User: An arginine juts from a helix at this site, beside a phenylalanine and near a strand. The target is a DUF952 domain-containing protein from Vampirovibrio, and the binder is a 93-residue helical minibinder.

Target sequence: MSHSETIYILCAPETFRQANLQGQFTTDSLATEGFIHASPGHQLNRVANAYFPEQSELLLLSVAVEALQAELRWEPSTHGELYPHLYGPLNLEAIVQTDLFRRQAHGGFEIRIP

Starting binder: MSRRRRFRRRLRRIRRRRMRQRRKLLRIYKRKGKKAARRYFRRAVKKNFAKMSPLFVYAYLALEEEKDEKKAEKIFEKVLKRVKKIVKKKAKQ

The two are predicted to dock like this:
């Protein structure tokens, strides 16, 4: 059982801005798939570069699992590794750190866990 | 100490830090006015982005994007109102 009680969410700054206006963080996937996608730390570079090709900036949200209000499930991805899925809105107080990353000159993101 | 208790202490420290940030912003607003508070806010968030509350990060990003000064002023006014509400609600607890 992993000691890591932190999961990570990458999002466009616009998505984060809208969440703060609404008072809770939601995503399109919550409406269409039933959960918010999160990542373990070691997958962040791959996720950033695979799923955010049009973003010049990304926010990294560090989320404390113990502070979550919605149910967290660890479920297999297409390549079999377990990823955290949040079945409900992310309550904003569960976000313990926010970092901003800009796309590098070579075209990719270099995401570093804080 | 258990991992759960250690994480709960971290969360309490984060919440206290964020409340101190909110109160400082309001003190500067009361003493020096809205323009000084906004200048302080921009510098403070830029310097310590990772440790700021979600509201402060949101406000900073919205203000940096907005080029219309009247709209930027209105954004900051809304942020101050929300900060005041958060501080007032905590004082009642």

How does the binder sit on it?

Model: Binder helix 3 lies against that arginine, the target's R17, and its neighbors F16 and L21. Helix 1 crosses target E66, I95 and V96, and a loop meets the strand around target T98. All structures and outcomes here are a model's predictions, plausible but not checked by measurement.

User: What's the binding verdict on R4K/R18W?

Model: Very unfavorable: predicted binding is far weaker, with no reliable pose. In helix 1, R4 only grazes target E66, while R18 hydrogen-bonds to the backbone of target I95. Tryptophan may be unable to keep that bond, though the two swaps can't be judged separately.

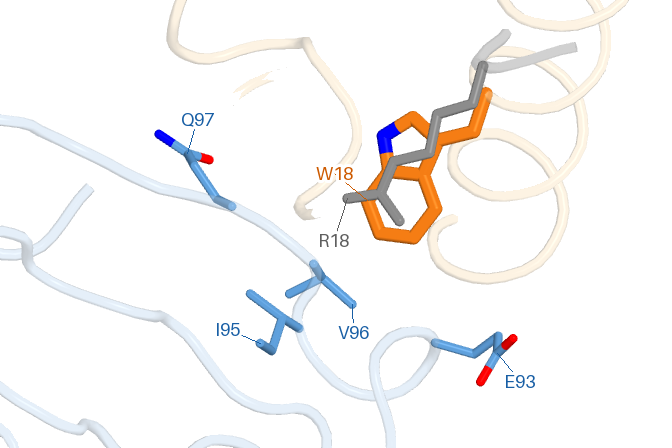
R18W near target E93, I95, V96 and Q97, with the old side chain gray, the new one orange and target residues blue. These views use one predicted model apiece and draw its polar contacts as dashes; some don't hold up in repeat predictions, and the text doesn't count them.

User: With I14Y, would the binder hold the target more firmly?

Model: No, far less firmly, the model predicts, and it finds no convincing placement. I14 in helix 1 rests on target V96, pairing similar branched, nonpolar side chains. Tyrosine's ring is probably too large for the gap.

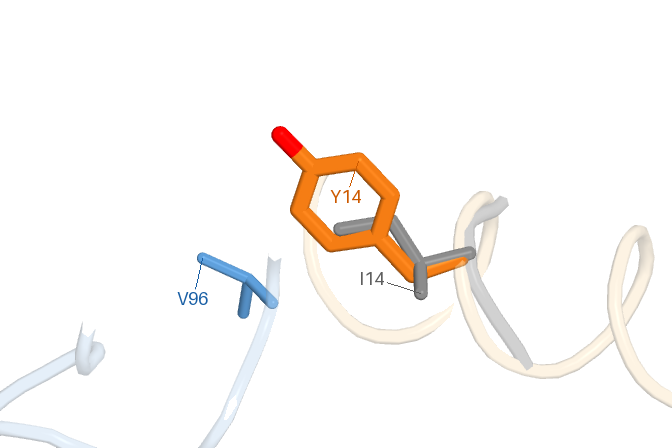
I14Y beside target V96, overlaid on the earlier pose.

User: Does Y58H represent an improvement?

Model: No, a predicted regression. Y58 in helix 3 lies against target R17, N20 and L21. Histidine leaves N20, reaches F16 and A19, and hydrogen-bonds to the backbone at R17 and A19. Burying a more polar ring may cost more than those bonds repay.

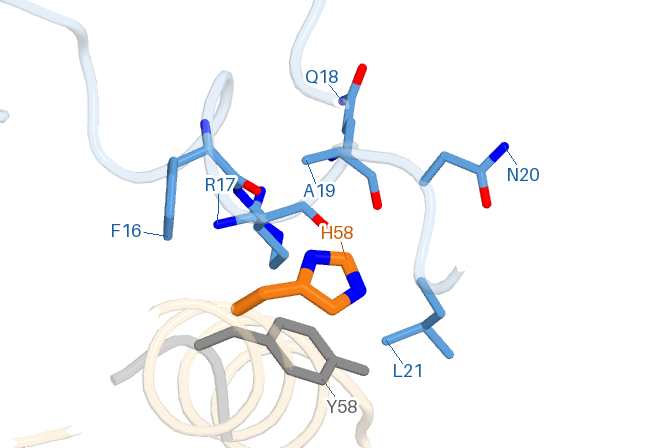
Y58H beside the target stretch from F16 to L21.

User: Give me a call on R10Y/L61Q: keep, cut, or indifferent?

Model: Cut; modelled binding worsens sharply, and the pose becomes uncertain. R10 in helix 1 skims target V96 and Q97, and L61 in helix 3 skims target P13 and L59. Such light contacts hardly explain the drop, though glutamine may suit those nonpolar neighbors poorly.

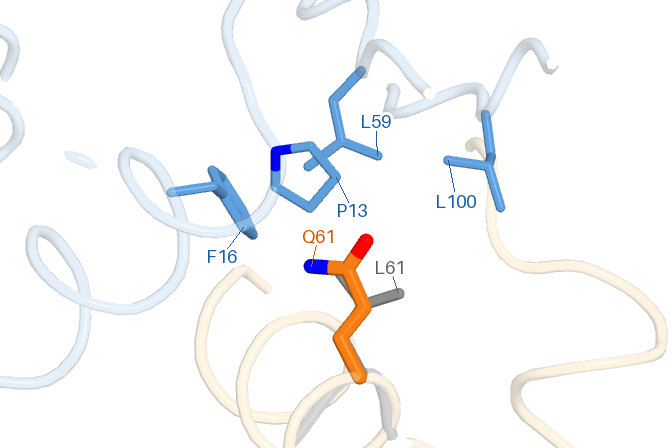
L61Q near target P13, F16, L59 and L100, overlaid on the earlier pose.

User: What's the verdict on F7L/L61R?

Model: Strongly unfavorable: much weaker predicted binding, without a dependable pose. F7 in helix 1 lays its ring against target E5 and E66, and leucine offers less surface. Arginine at 61 brings a charge toward nonpolar target P13 and L59. Either swap could be responsible.

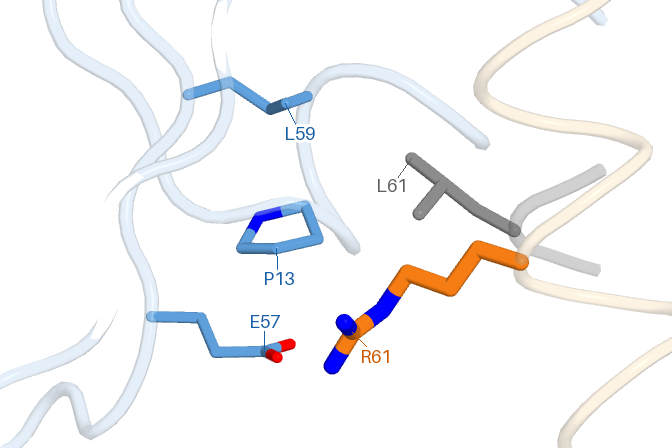
L61R near target P13, E57 and L59, overlaid on the earlier pose.

User: Would F7G/P54K give a firmer hold?

Model: No, a much looser one is expected, and the model can't settle the binder's position. Glycine removes F7's ring and tends to destabilize helices. P54 in helix 3 nestles against target I95, where a long, charged lysine seems a poor fit. Their separate effects are unknown.

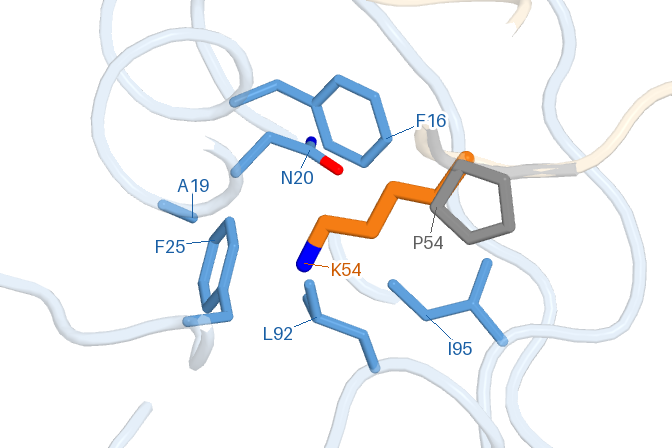
P54K near target F16, L92 and I95, overlaid on the earlier pose.

User: Is F49V an improvement in binding?

Model: No, a large computed regression, with no trustworthy pose. F49, in the binder's loop, spreads across target L59, T98, D99 and L100. Valine is nonpolar too, but probably too short to cover that patch.

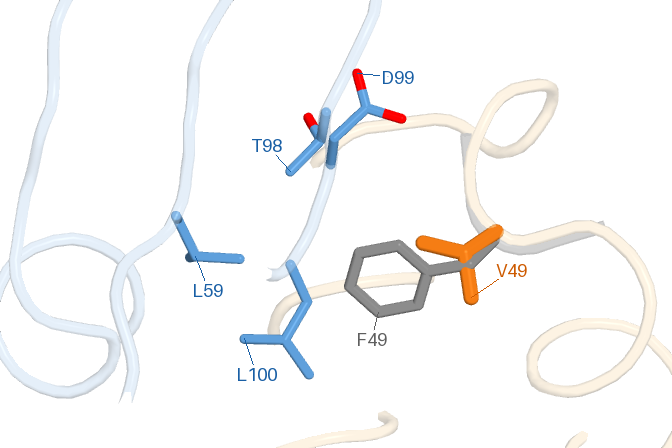
F49V near target L59, T98, D99 and L100, overlaid on the earlier pose.

User: What's your call on A50R?

Model: Keep; predicted binding improves, making this the best design so far. In the loop, A50 simply rests on target Q97. Arginine hydrogen-bonds to Q97, reaches target P114 and forms a salt bridge with target D99, while its backbone bonds to that of target T98. Its length and charge likely suit this polar strand, outweighing the loss of binder R82's bond to the target N20 backbone.

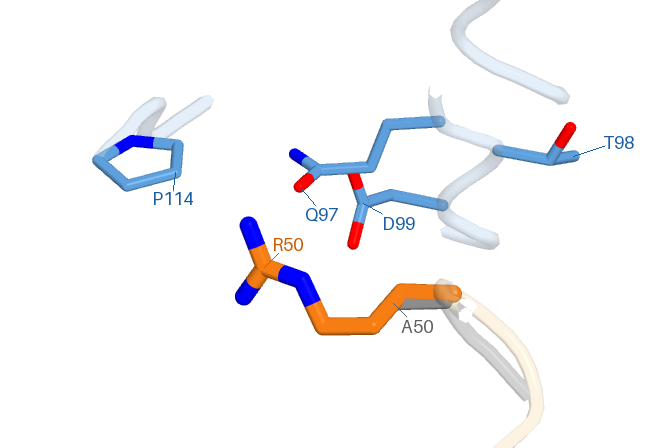
A50R with target Q97, T98, D99 and P114.

User: What's the verdict on adding A62K?

Model: Favorable: predicted binding is stronger, so it joins A50R in the best design so far. Both alanine and lysine at this helix 3 position only brush target R17, so the local contact doesn't explain it. Elsewhere, binder R18 and R22 gain salt bridges to target E93, and binder L55 meets target L21, while binder F49 leaves target D99 and binder V57 leaves target T98. The whole binder may sit a little differently.

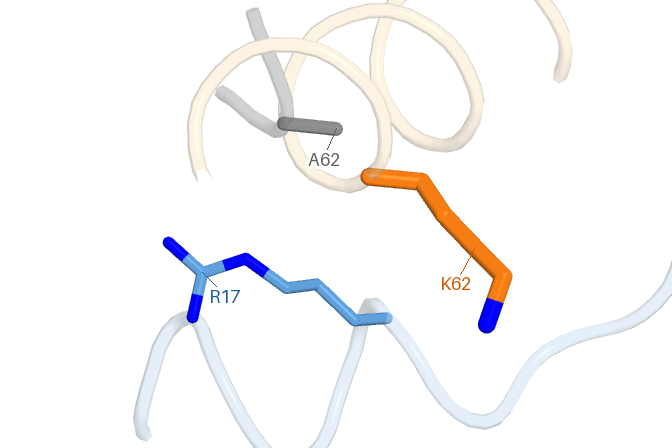
A62K beside target R17.

User: Would R15Y make the binder hold on more firmly?

Model: No, about as firmly as before in the model, so R15 stays. This helix 1 arginine grazes target A67. Tyrosine instead leans on target E93 and hydrogen-bonds to its backbone, perhaps in a spot too exposed to matter much.

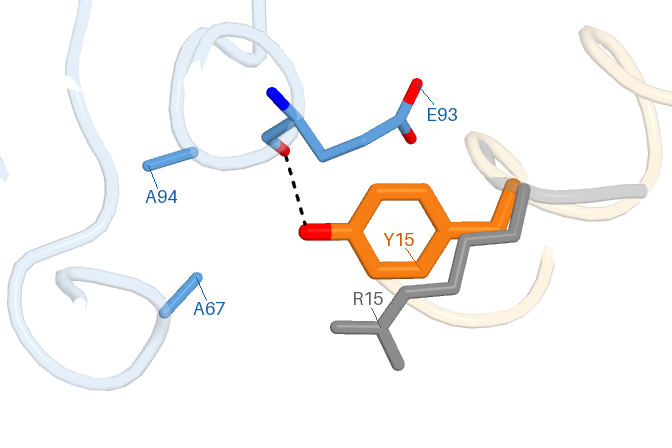
R15Y near target A67, E93 and A94.

User: Does R50G/P54I improve on the best design so far?

Model: No, it is a steep predicted regression, with no credible placement. Glycine strips away the side chain that engages target Q97, D99 and P114, and may slacken the loop. P54 now touches target L92 as well as I95, and isoleucine could crowd them or reshape helix 3. Neither swap can be singled out.

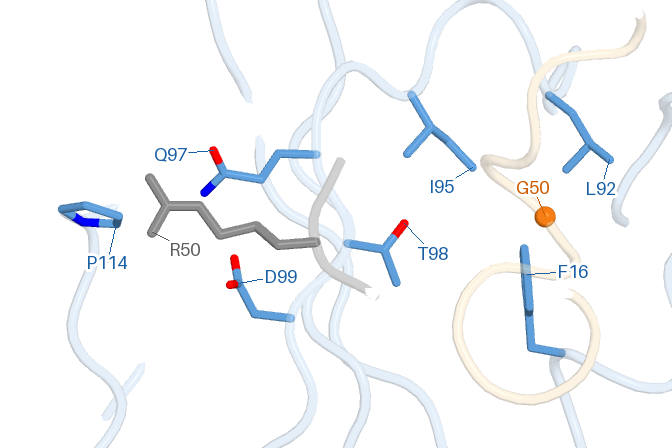
R50G near target Q97, T98, D99 and P114, overlaid on the earlier pose.

User: Keep, cut, or indifferent on R50F?

Model: Cut; computed binding worsens greatly, and no pose is well supported. Phenylalanine can't replace arginine's hydrogen bond to target Q97 or complement target D99. Since the starting design is placed even with alanine here, the rigid ring probably also gets in the way.

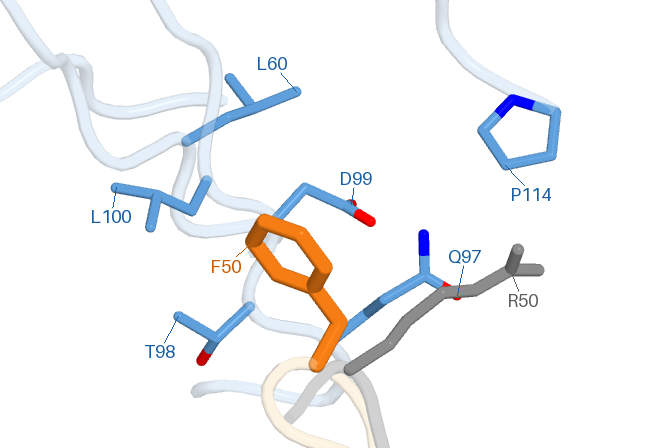
R50F near target Q97, T98, D99 and P114, overlaid on the earlier pose.

User: What's the binding verdict on Y58V/E65Q?

Model: Favorable: stronger predicted binding, and both swaps enter the best design so far. Valine at 58 keeps target F16 and A19 and adds L92, giving up tyrosine's contacts with R17, N20 and L21 and its bond to the A19 backbone. Further along helix 3, Q65 still lies on target R17, without glutamate's salt bridge.

Binder K62 now hydrogen-bonds to the target backbone at R17 and A19, although binder L61 and R82 lose bonds to target R17 and L21. The smaller valine may make room for the lysine, but the credit belongs to the pair.

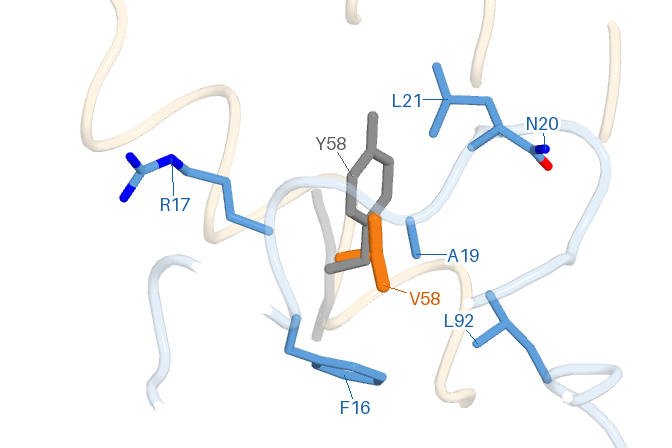
Y58V near target F16, R17, A19, L21 and L92.

User: With R82Q, is the hold any firmer?

Model: No, it is predicted to be much the same, and the swap isn't carried forward. R82 in helix 4 now hydrogen-bonds to the backbone of target Q22. Glutamine only skims target L21 and Q22, suggesting that bond contributes little.

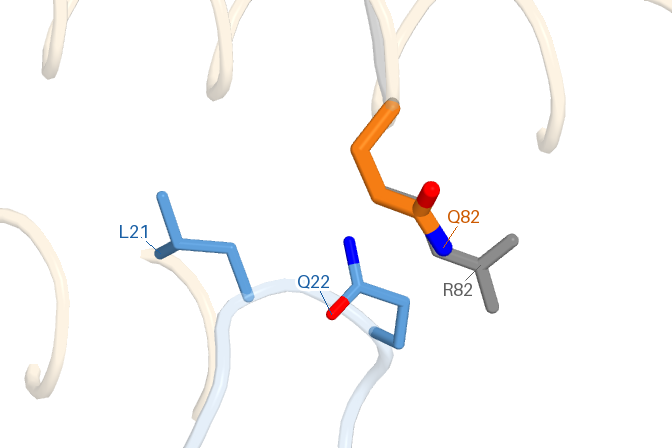
R82Q beside target L21 and Q22.

User: Does R82N represent an improvement?

Model: No; modelled binding is neither better nor worse, so R82 remains. The shorter asparagine also drops the bond to target Q22 and just grazes target L21, which binder V79 no longer contacts. This edge of the interface seems tolerant.

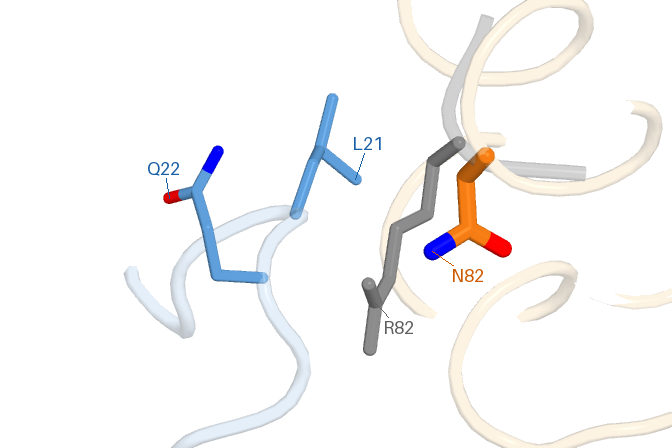
R82N beside target L21 and Q22.

User: Give me a call on K62F/R82K.

Model: Cut; predicted binding is far worse. Lysine at 82 keeps the bond to target Q22. Phenylalanine at 62 still touches target R17, but loses L21 and the bonds to the R17 and A19 backbone. Binder R18, V58 and L61 also lose contacts with target E93, L92 and F16, respectively. Given the tolerance at 82, K62F is the likelier cause, though it isn't tested alone.

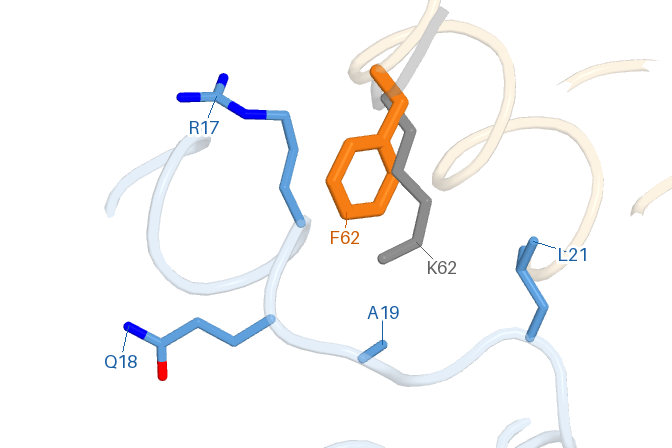
K62F near target R17, Q18, A19 and L21.

User: What's the verdict on F49M/L61F?

Model: Unfavorable: weaker binding is expected. Methionine at 49 keeps target T98 but lets go of L59. At 61, where leucine now sits on target F16 and R17, phenylalanine trades F16 for P13 and L59. Binder L11 also leaves target E66, and binder R82 loses its bond to target Q22. The new ring apparently doesn't compensate, but the swaps aren't separable.

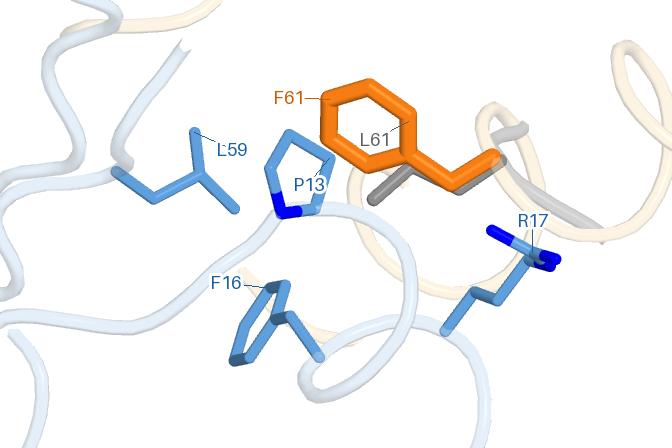
L61F near target P13, F16, R17 and L59.

User: Would the binder hold more firmly with R18F?

Model: No, far less firmly by prediction, and the pose is unresolved. R18 now hydrogen-bonds to the target backbone at E93 and I95, and forms a salt bridge with E93. Phenylalanine's side chain can do neither.

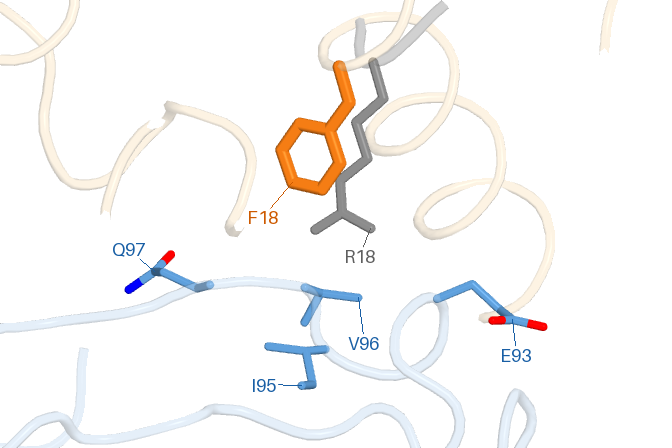
R18F near target E93, I95, V96 and Q97.

User: Is R18K an improvement?

Model: No, a severe predicted regression, again without a reliable pose. Lysine keeps the positive charge, so charge alone appears insufficient. Arginine's longer reach and broad, flat guanidinium group probably let it engage target E93 and I95 together.

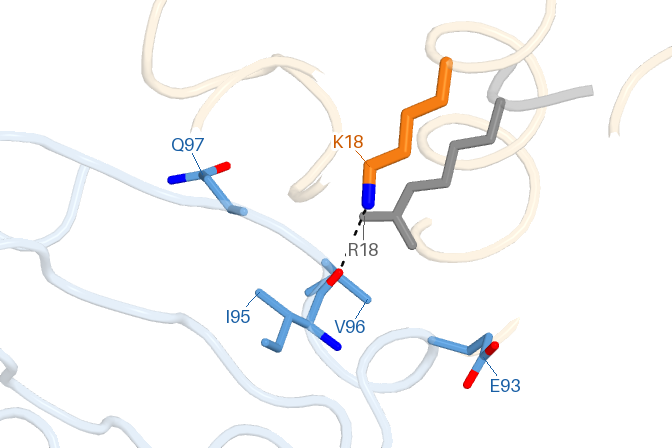
R18K near target E93, I95, V96 and Q97.

User: Which design comes out best overall?

Model: The one carrying A50R/Y58V/A62K/E65Q. Its predicted binding is far better than the starting design's, and the model is confident of its interface.

Final binder: MSRRRRFRRRLRRIRRRRMRQRRKLLRIYKRKGKKAARRYFRRAVKKNFRKMSPLFVVAYLKLEQEKDEKKAEKIFEKVLKRVKKIVKKKAKQ

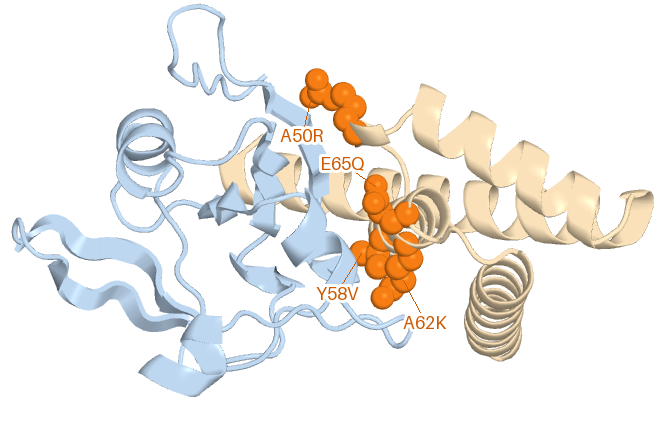
The final complex, with the target pale blue, the binder pale orange and side chains that differ from the start as orange spheres.

User: What does this target want from a binder?

Model: The predictions favor two arginines, binder R18 against target E93 and I95, and binder R50 against target Q97 and D99. They also favor well-fitted nonpolar side chains: isoleucine at 14 on target V96, and phenylalanine at 49 on target L59 and T98. Along helix 3, they favor lysine at 62 reaching the target backbone at R17 and A19, with valine at 58 and glutamine at 65 taken together. Binder F7, P54 and L61 look worth retaining, though that evidence comes only from paired swaps, while positions 15 and 82 appear forgiving.

The predictions argue against aromatic rings at 14, 18, 50 and probably 62, lysine at 18, valine at 49, and histidine at 58, despite its added hydrogen bonds.